# Reading a minibinder's interface with a DUF433 protein

The target is a bacterial DUF433 domain-containing protein, and the sequence used here may be just one domain of it. Its binding site combines charged strand residues, neighboring loops and helices, and a partly hydrophobic stretch near the C-terminus.

Target sequence: MPTVQKSIRIQEKTLKEIEQIARDTGKEFSVVANELLDEAVRMQRCPGIVFTEGTTGRRARIAGTGIEVWEVIATYKGVDENLNRLQKAYHWLTEQQLRSAIGYYRTYPEGIDLLIKQNAGLTEEQVHKKYPFLIREDR

Starting minibinder, 92 residues: SDDAPVTEAEFKEMLGNEKIFKEFLRNLKDGVDSSDLDAKKFGLDNLEVETFTPDQFINVAKKAFASKDDSGAVKQLKRFLIEFLFFLLANR

Predicted complex (target, then binder):
């Protein structure tokens, strides 16, 4: 993604907080700053969505939960975009929480589609092959 | 090699990167706390990120993959574990 240079003044308190995030995550300052700005714009456009550090980068999730948008959308597609069926799969979530994930996907589909594609081939059977000690048959 | 199964000892070495493991545990705790998962059934009741051990994680994974419960909460737990396990393999 191309970047451009702009100069801004940042309050000293905010700068120190960004620097602490960079130290805690092992990321460069510019990486953290760009992530925070992009996420703030997305959160302003998409109520009910927050961002966290996932295993393969920044992840959109339903605020107040550990449920990531990409998995909700994968489930949604798997039930033919039927909200009632989606609700049954996530019966502990409110309809508004699920609609927030769908709204985020409608606004920012590309990152979500990529995550769905990247995870499509990750199966429990492959876990059994790669991590056999995690599987125990009861007798 | 990349084709060989991971041993338990190798797995514990992979989890020795405490930053990655604790970040995953924090996300796991958020998911458990926001779901109707029977946390005690999977050894996830009272999950403490700072003290949760690789052996406790192995126990969680064994219980999750042995479970025949097909509820949304258990499916979510399994998906979360699968993604992490493949992330570890890719960054070994």
């Amino acid at each position: 993604m191309p970047t451009v240079q702009k100069s801004i003044r940042i309050q000293e308190k905010t700068l120190k907080e960004i620097e602490q995030i960079a130290r805690d995550t092992g990321k460069e300052f510019s990486v953290v700053a760009n992530e925070l700005l992009d996420e703030a714009v997305r959160m302003q456009r998409c109520p009910g969505i927050v961002f966290t550090e996932g295993t393969t980068g920044r992840r959109a999730r339903i605020a107040g939960t550990g449920i990531e948008v990409w998995e909700v959308i994968a489930t949604y597609k798997g039930v033919d975009e039927n909200l009632n069926r989606l609700q049954k799969a996530y019966h502990w979530l409110t309809e508004q929480q699920l609609r927030s994930a769908i709204g985020y996907y409608r606004t920012y589909p590309e990152g979500i589609d990529l995550l769905i594609k990247q995870n499509a081939g990750l199966t429990e059977e492959q876990v059994h092959k790669k991590y056999p000690f995690l599987i125990r048959e009861d007798r | 090699s990349d084709d060989a199964p991971v041993t338990e000892a190798e797995f514990k070495e992979m989890l020795g990167n405490e930053k990655i493991f604790k970040e995953f545990l924090r996300n796991l705790k958020d998911g458990v706390d926001s779901s109707d998962l029977d946390a005690k059934k999977f050894g996830l009741d009272n999950l403490e990120v700072e003290t949760f051990t690789p052996d406790q994680f192995i126990n969680v994974a064994k219980k999750a993959f042995a479970s025949k419960d097909d509820s949304g909460a258990v499916k979510q737990l399994k998906r979360f574990l699968i993604e992490f396990l493949f992330f570890l393999l890719a960054n070994r």

Every structure and binding effect described here was computed, not measured. Each variant made one substitution in the parent, meaning the best design up to that point.

## F80R

F80, on the binder's fourth helix, only grazed target E68. Replacing it with arginine probably left the binder holding the target far more tightly.

R80 formed a salt bridge with target E71 and a hydrogen bond to the backbone of G66. Elsewhere, binder N27 gained a hydrogen bond to target R61, and binder E83 no longer sat close to the like charge of target E68. A positive hydrogen bond donor likely suited this acidic patch better than a nonpolar ring. F80R was carried forward.

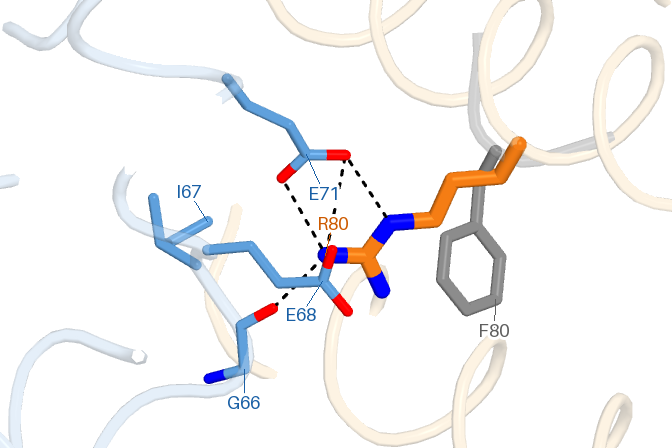
F80R near target G66, I67, E68 and E71, with the old side chain gray, the new one orange and target residues blue. In every panel, a dashed line is a polar contact in that particular model; the text counts only contacts that most of the models share.

## E23R

On helix 2, binder E23 lay near another acid, target E53. When arginine was tried, modelled binding rose.

R23 rested against E53 without a salt bridge, so relief of charge repulsion is a plausible explanation. The gain came even though binder R92 now sat near the positive target K130. This variant became the parent.

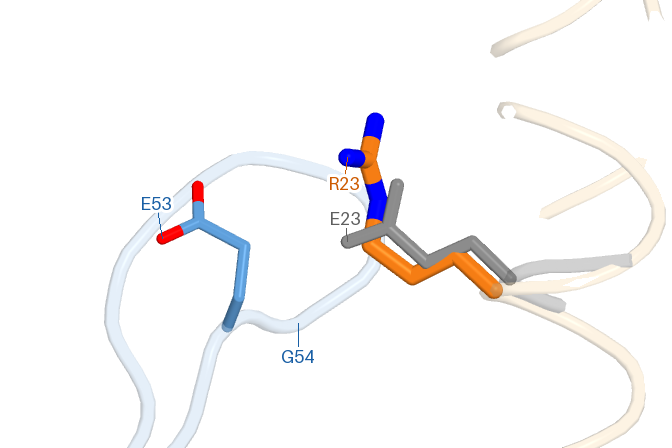
E23R beside target E53 and G54.

## L89D

Binder L89, late in helix 4, lay against target K130 and Y131. The aspartate variant was predicted to be neither stronger nor weaker than the parent.

D89 made a salt bridge with K130 but lost Y131, changes that may have offset each other. Leucine stayed.

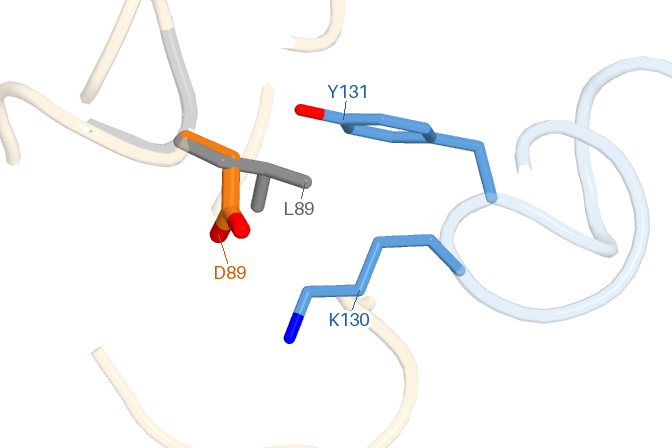
L89D with target K130 and Y131.

## G72T

Binder G72, in helix 4, had no persistent contact with the target. The binder bearing threonine there outperformed the parent in the predictions.

T72 hydrogen-bonded to the backbone of target A89 and nestled against Y90 and W92. Threonine offers both a hydroxyl and a methyl group, which probably let it engage an aromatic surface that glycine could not reach. G72T joined F80R and E23R in the parent.

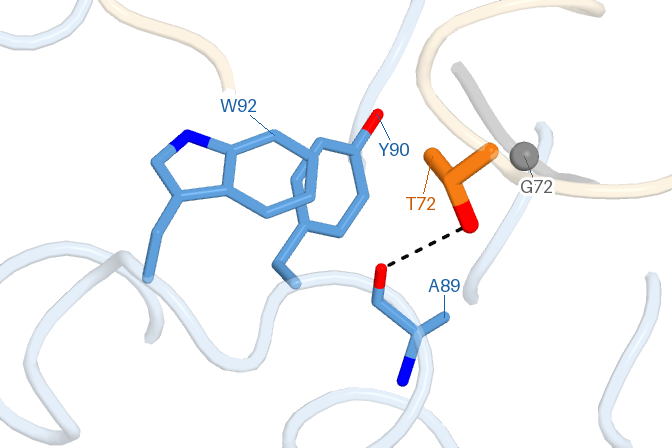
G72T among target A89, Y90 and W92.

## R79Q

Binder R79, also in helix 4, hydrogen-bonded to the backbones of target N119 and L122. Substituting glutamine left the computed stability of the complex about the same.

Q79 lost the L122 bond but hydrogen-bonded to N119 and touched target W70, perhaps in compensation. The parent kept arginine.

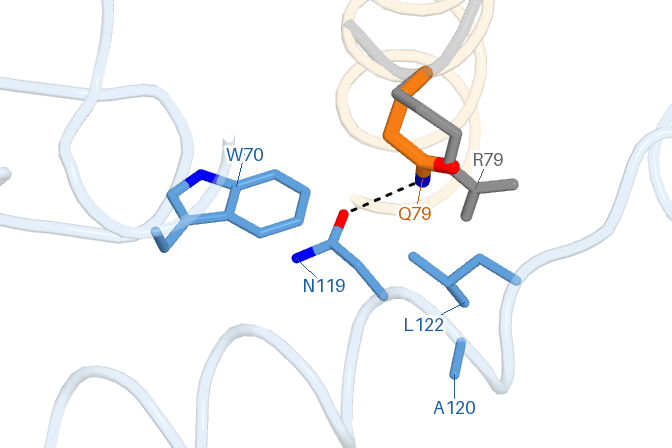
R79Q near target W70, N119, A120 and L122.

## K19D

K19, on the binder's second helix, brushed target D24. With aspartate in its place, the binder probably held on just as tightly.

D19 found no lasting partner, suggesting that this position was too peripheral for a charge reversal to matter. The substitution was set aside.

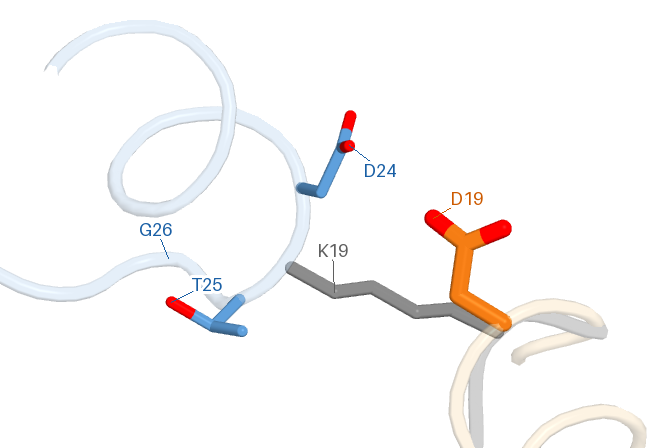
K19D with target D24, T25 and G26.

## F86L

Binder F86, in helix 4, packed against target L122, Q126 and V127. Leucine was tried, and binding held steady in the model.

L86 reached the same residues, so a smaller hydrophobic side chain seemed sufficient. The parent retained F86.

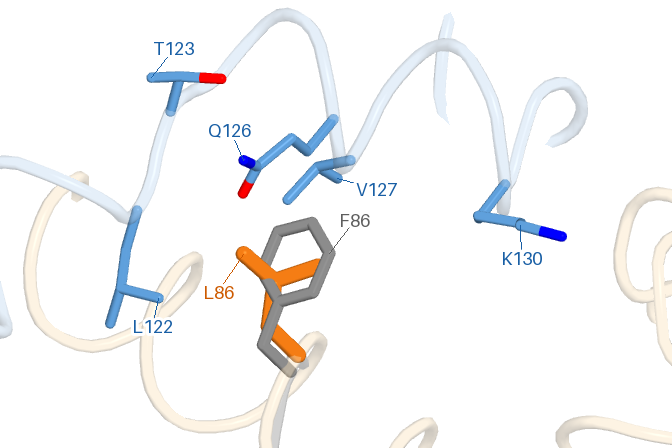
F86L facing target L122, Q126 and V127.

## K78N

Binder K78, on helix 4, made only glancing contact with target E124. The asparagine variant came out as neither a stronger nor a weaker predicted binder.

N78 had no regular target contact, and the lysine had probably contributed little. The parent was unchanged.

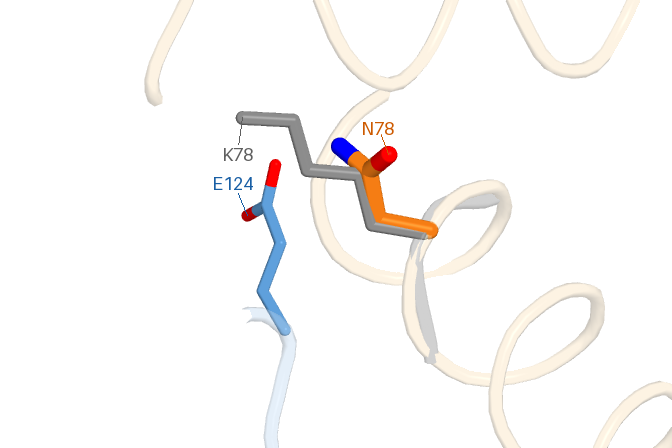
K78N near target E124.

## Q76F

In helix 4, binder Q76 leaned on target E71 and hydrogen-bonded to it. The binder bearing phenylalanine was computed to perform like the parent.

F76 lost that bond and scarcely reached E71. New contacts elsewhere, including a backbone hydrogen bond between binder D30 and target G66, may have made up the difference. Glutamine stayed.

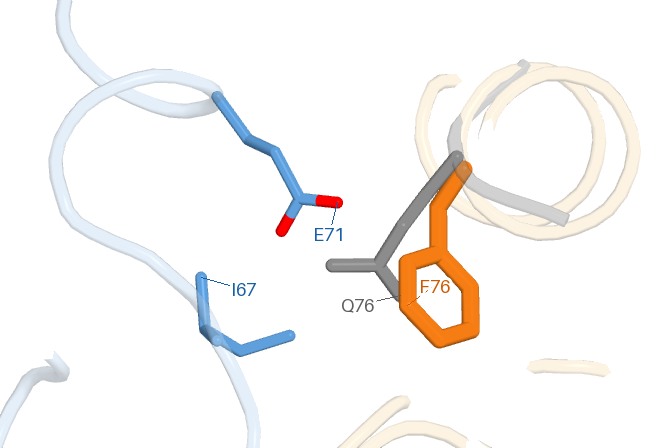
Q76F beside target I67 and E71.

## R80H

Binder R80 linked the backbone of target G66 with the carboxylate of E71. Changing it to histidine left the modelled complex about as stable.

H80 packed against target E68 and E71 and hydrogen-bonded to E71. Since histidine is usually mostly neutral, arginine's advantage over phenylalanine may have owed more to hydrogen bonding than to a full positive charge. R80 was retained.

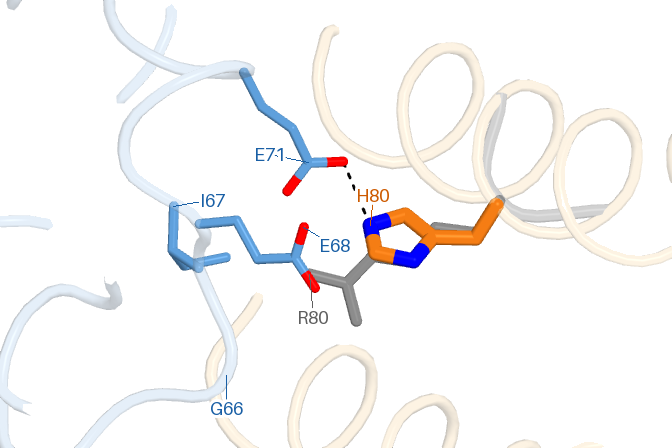
R80H among target G66, I67, E68 and E71.

## K78D

Binder K78, in marginal contact with target E124, was next replaced by aspartate. The result probably bound as tightly as the parent.

Like asparagine, D78 made no consistent contact. Positive, neutral and negative side chains all fared alike, which argues against an important charge pairing here. Lysine remained.

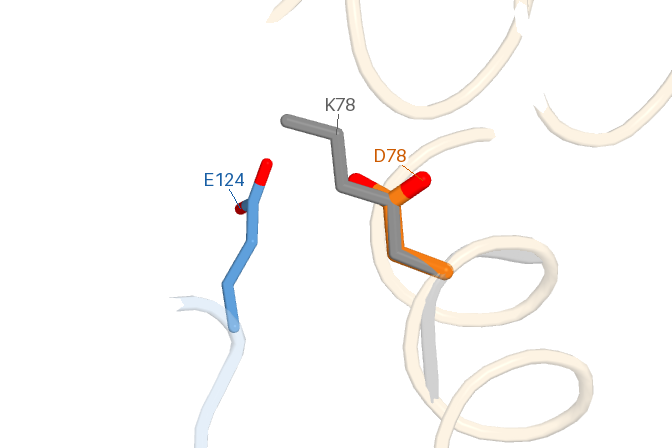
K78D near target E124.

## T7S

Binder T7, in the N-terminal loop, lightly touched target F133. With serine tried there, predicted binding stayed level.

S7 made the same faint contact, so threonine's methyl group appeared dispensable. T7S was not carried forward.

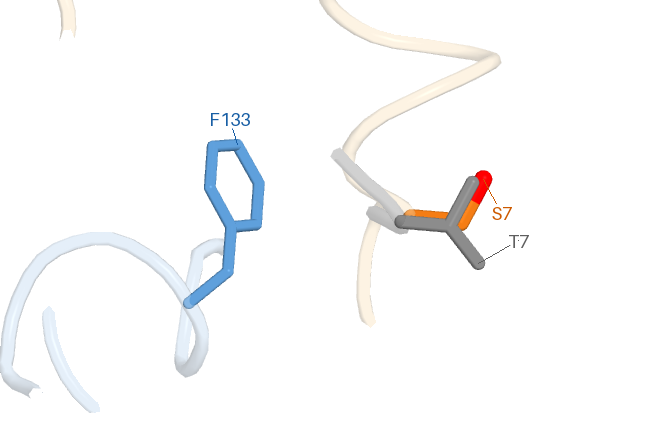
T7S beside target F133.

## R23K

Binder R23 rested against target E53. Built with lysine instead, the variant was expected to bind no more or less strongly.

K23 added a salt bridge to E53, while binder N27 traded its hydrogen bonds to target E53 and R61 for one to E68. The tie fits the idea that removing the original repulsion mattered more than the choice of base. Arginine stayed.

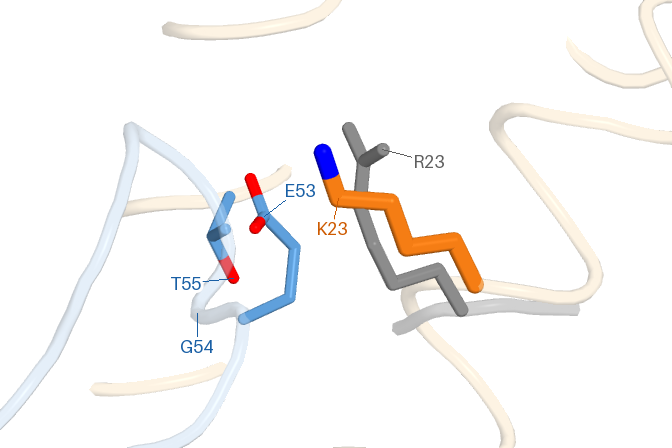
R23K with target E53, G54 and T55.

## I58V

On helix 3, binder I58 contacted target F133 and L134. The valine-bearing binder matched the parent in the calculations.

One carbon smaller, V58 kept L134 but lost F133. That may have cost little because binder E8 and F11 also covered the ring. The parent kept I58.

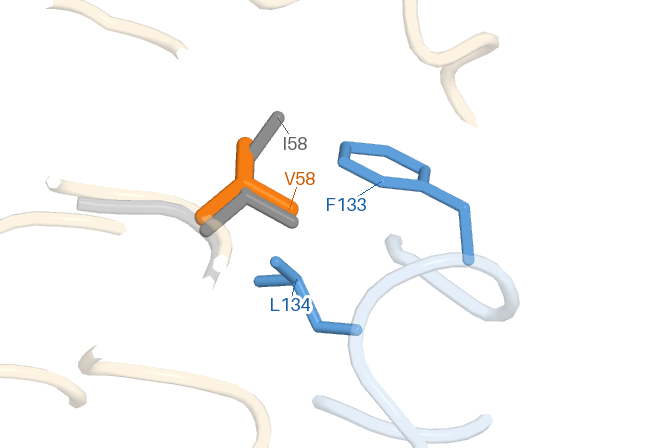
I58V facing target F133 and L134.

## F24V

Binder F24, in helix 2, just skimmed target T55. Valine made no clear difference to the predicted stability of the complex.

V24 touched T55 just as lightly, suggesting that the ring added little at the interface. Binder K19 and R23 gained hydrogen bonds to the target's backbone without evident benefit. F24 remained.

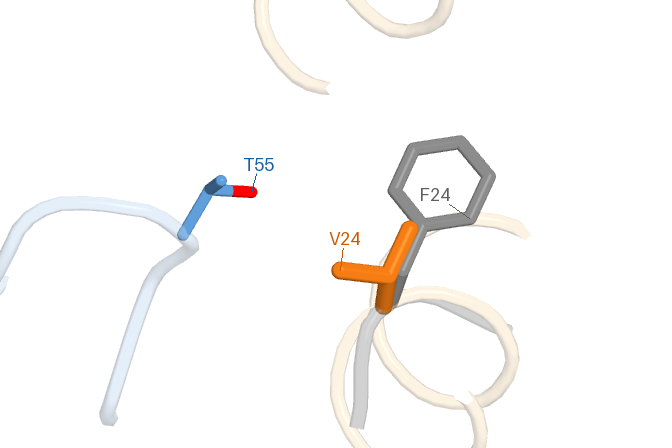
F24V near target T55.

## K62V

Binder K62, on helix 3, lay against target L134. Swapping it for valine probably left binding equally tight.

V62 preserved that contact and also reached target R136. Lysine had likely been contributing through its hydrocarbon stem, a role valine could fill. The substitution was not adopted.

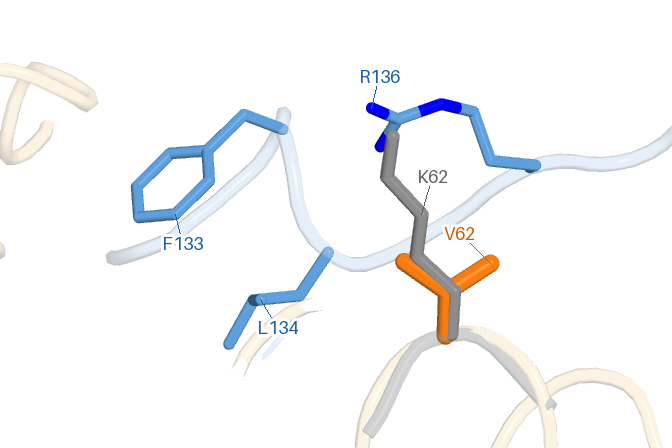
K62V with target F133, L134 and R136.

## G31H

In helix 2, binder G31 was in faint contact with target G66 and I67. Histidine was tried, and computed binding held steady.

H31 only grazed target G66 and E71, so there seemed to be room for the ring but no firm partner. Glycine stayed.

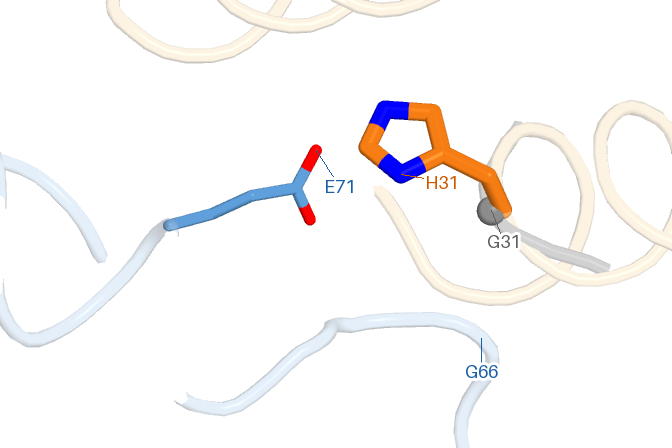
G31H beside target G66 and E71.

## D2N

Near the binder's N-terminus, D2 hydrogen-bonded through its backbone to target K130. The asparagine variant was neither stronger nor weaker in the model.

N2 kept that bond, and binder D3 added a similar one. A main-chain interaction plausibly had little need of the side chain's charge. The parent retained D2.

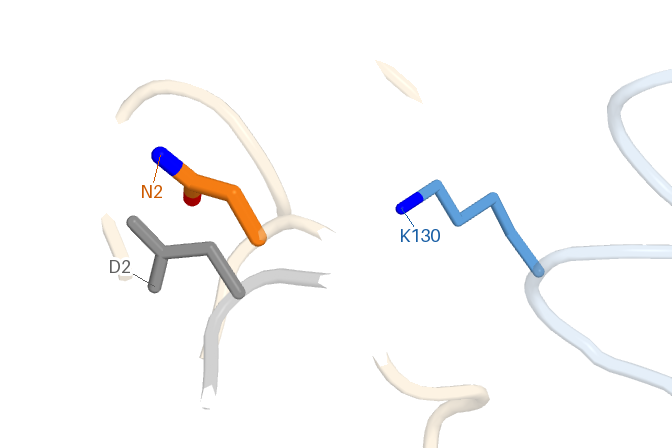
D2N near target K130.

## L89E

Binder L89, packed against target K130 and Y131, was changed to glutamate. This binder was predicted to perform on a par with the parent.

Like aspartate, E89 gave up Y131 and formed a salt bridge with K130, apparently another even trade. Leucine was kept.

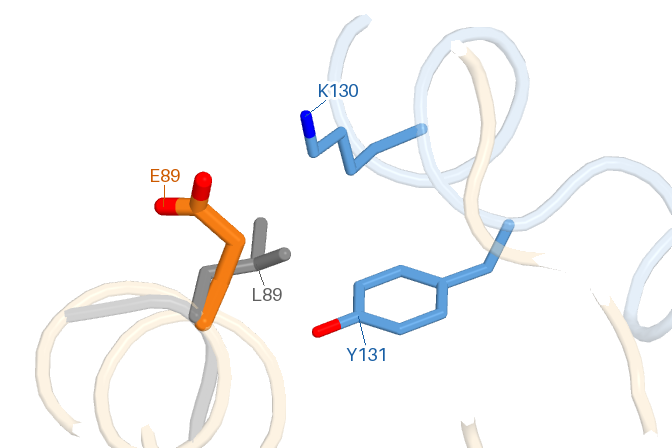
L89E with target K130 and Y131.

## F80R, E23R and G72T together

The best design carried F80R, E23R and G72T. It was predicted to bind far better than the starting minibinder, and its interface was modelled with confidence.

Final sequence: SDDAPVTEAEFKEMLGNEKIFKRFLRNLKDGVDSSDLDAKKFGLDNLEVETFTPDQFINVAKKAFASKDDSTAVKQLKRRLIEFLFFLLANR

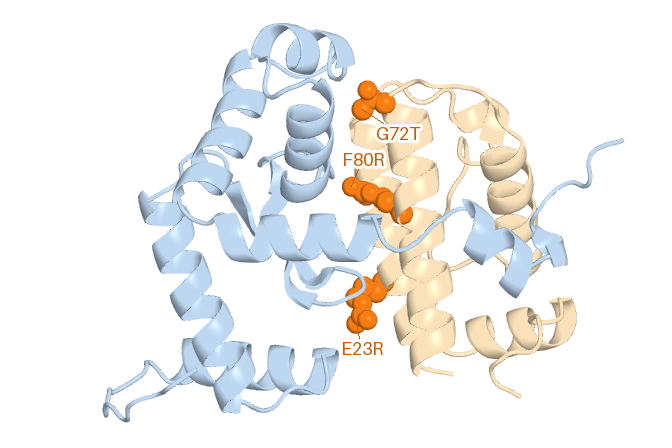
The final complex, with the target pale blue, the binder pale orange and the F80R, E23R and G72T side chains as orange spheres.

## What this target wants from a binder

The predictions favored side chains that complemented the target's acids. The largest gain came at binder position 80, where arginine or histidine could hydrogen-bond to target E71. At position 23, arginine or lysine suited target E53. At position 72, threonine supplied both a hydrogen bond to the target's backbone and packing against its Y90 and W92.

Around these positions, binder F11, I58, F65, I82, L85 and F86 covered the target's hydrophobic C-terminal stretch, while binder D30 and E83 formed salt bridges with target R61 and R59, respectively. Of this group only 58 and 86 were varied, and both accepted smaller hydrophobic residues. The importance of the rest is inferred from their contacts.

The model was indifferent to the substitutions tried at lightly engaged binder positions 7, 19, 24, 31 and 78, and to trading one contact for another at 79 and 89. What it favored avoiding in the binder was a nonpolar ring at 80, an acid at 23 facing target E53, and a glycine at 72 that left the target's nearby aromatic rings out of reach.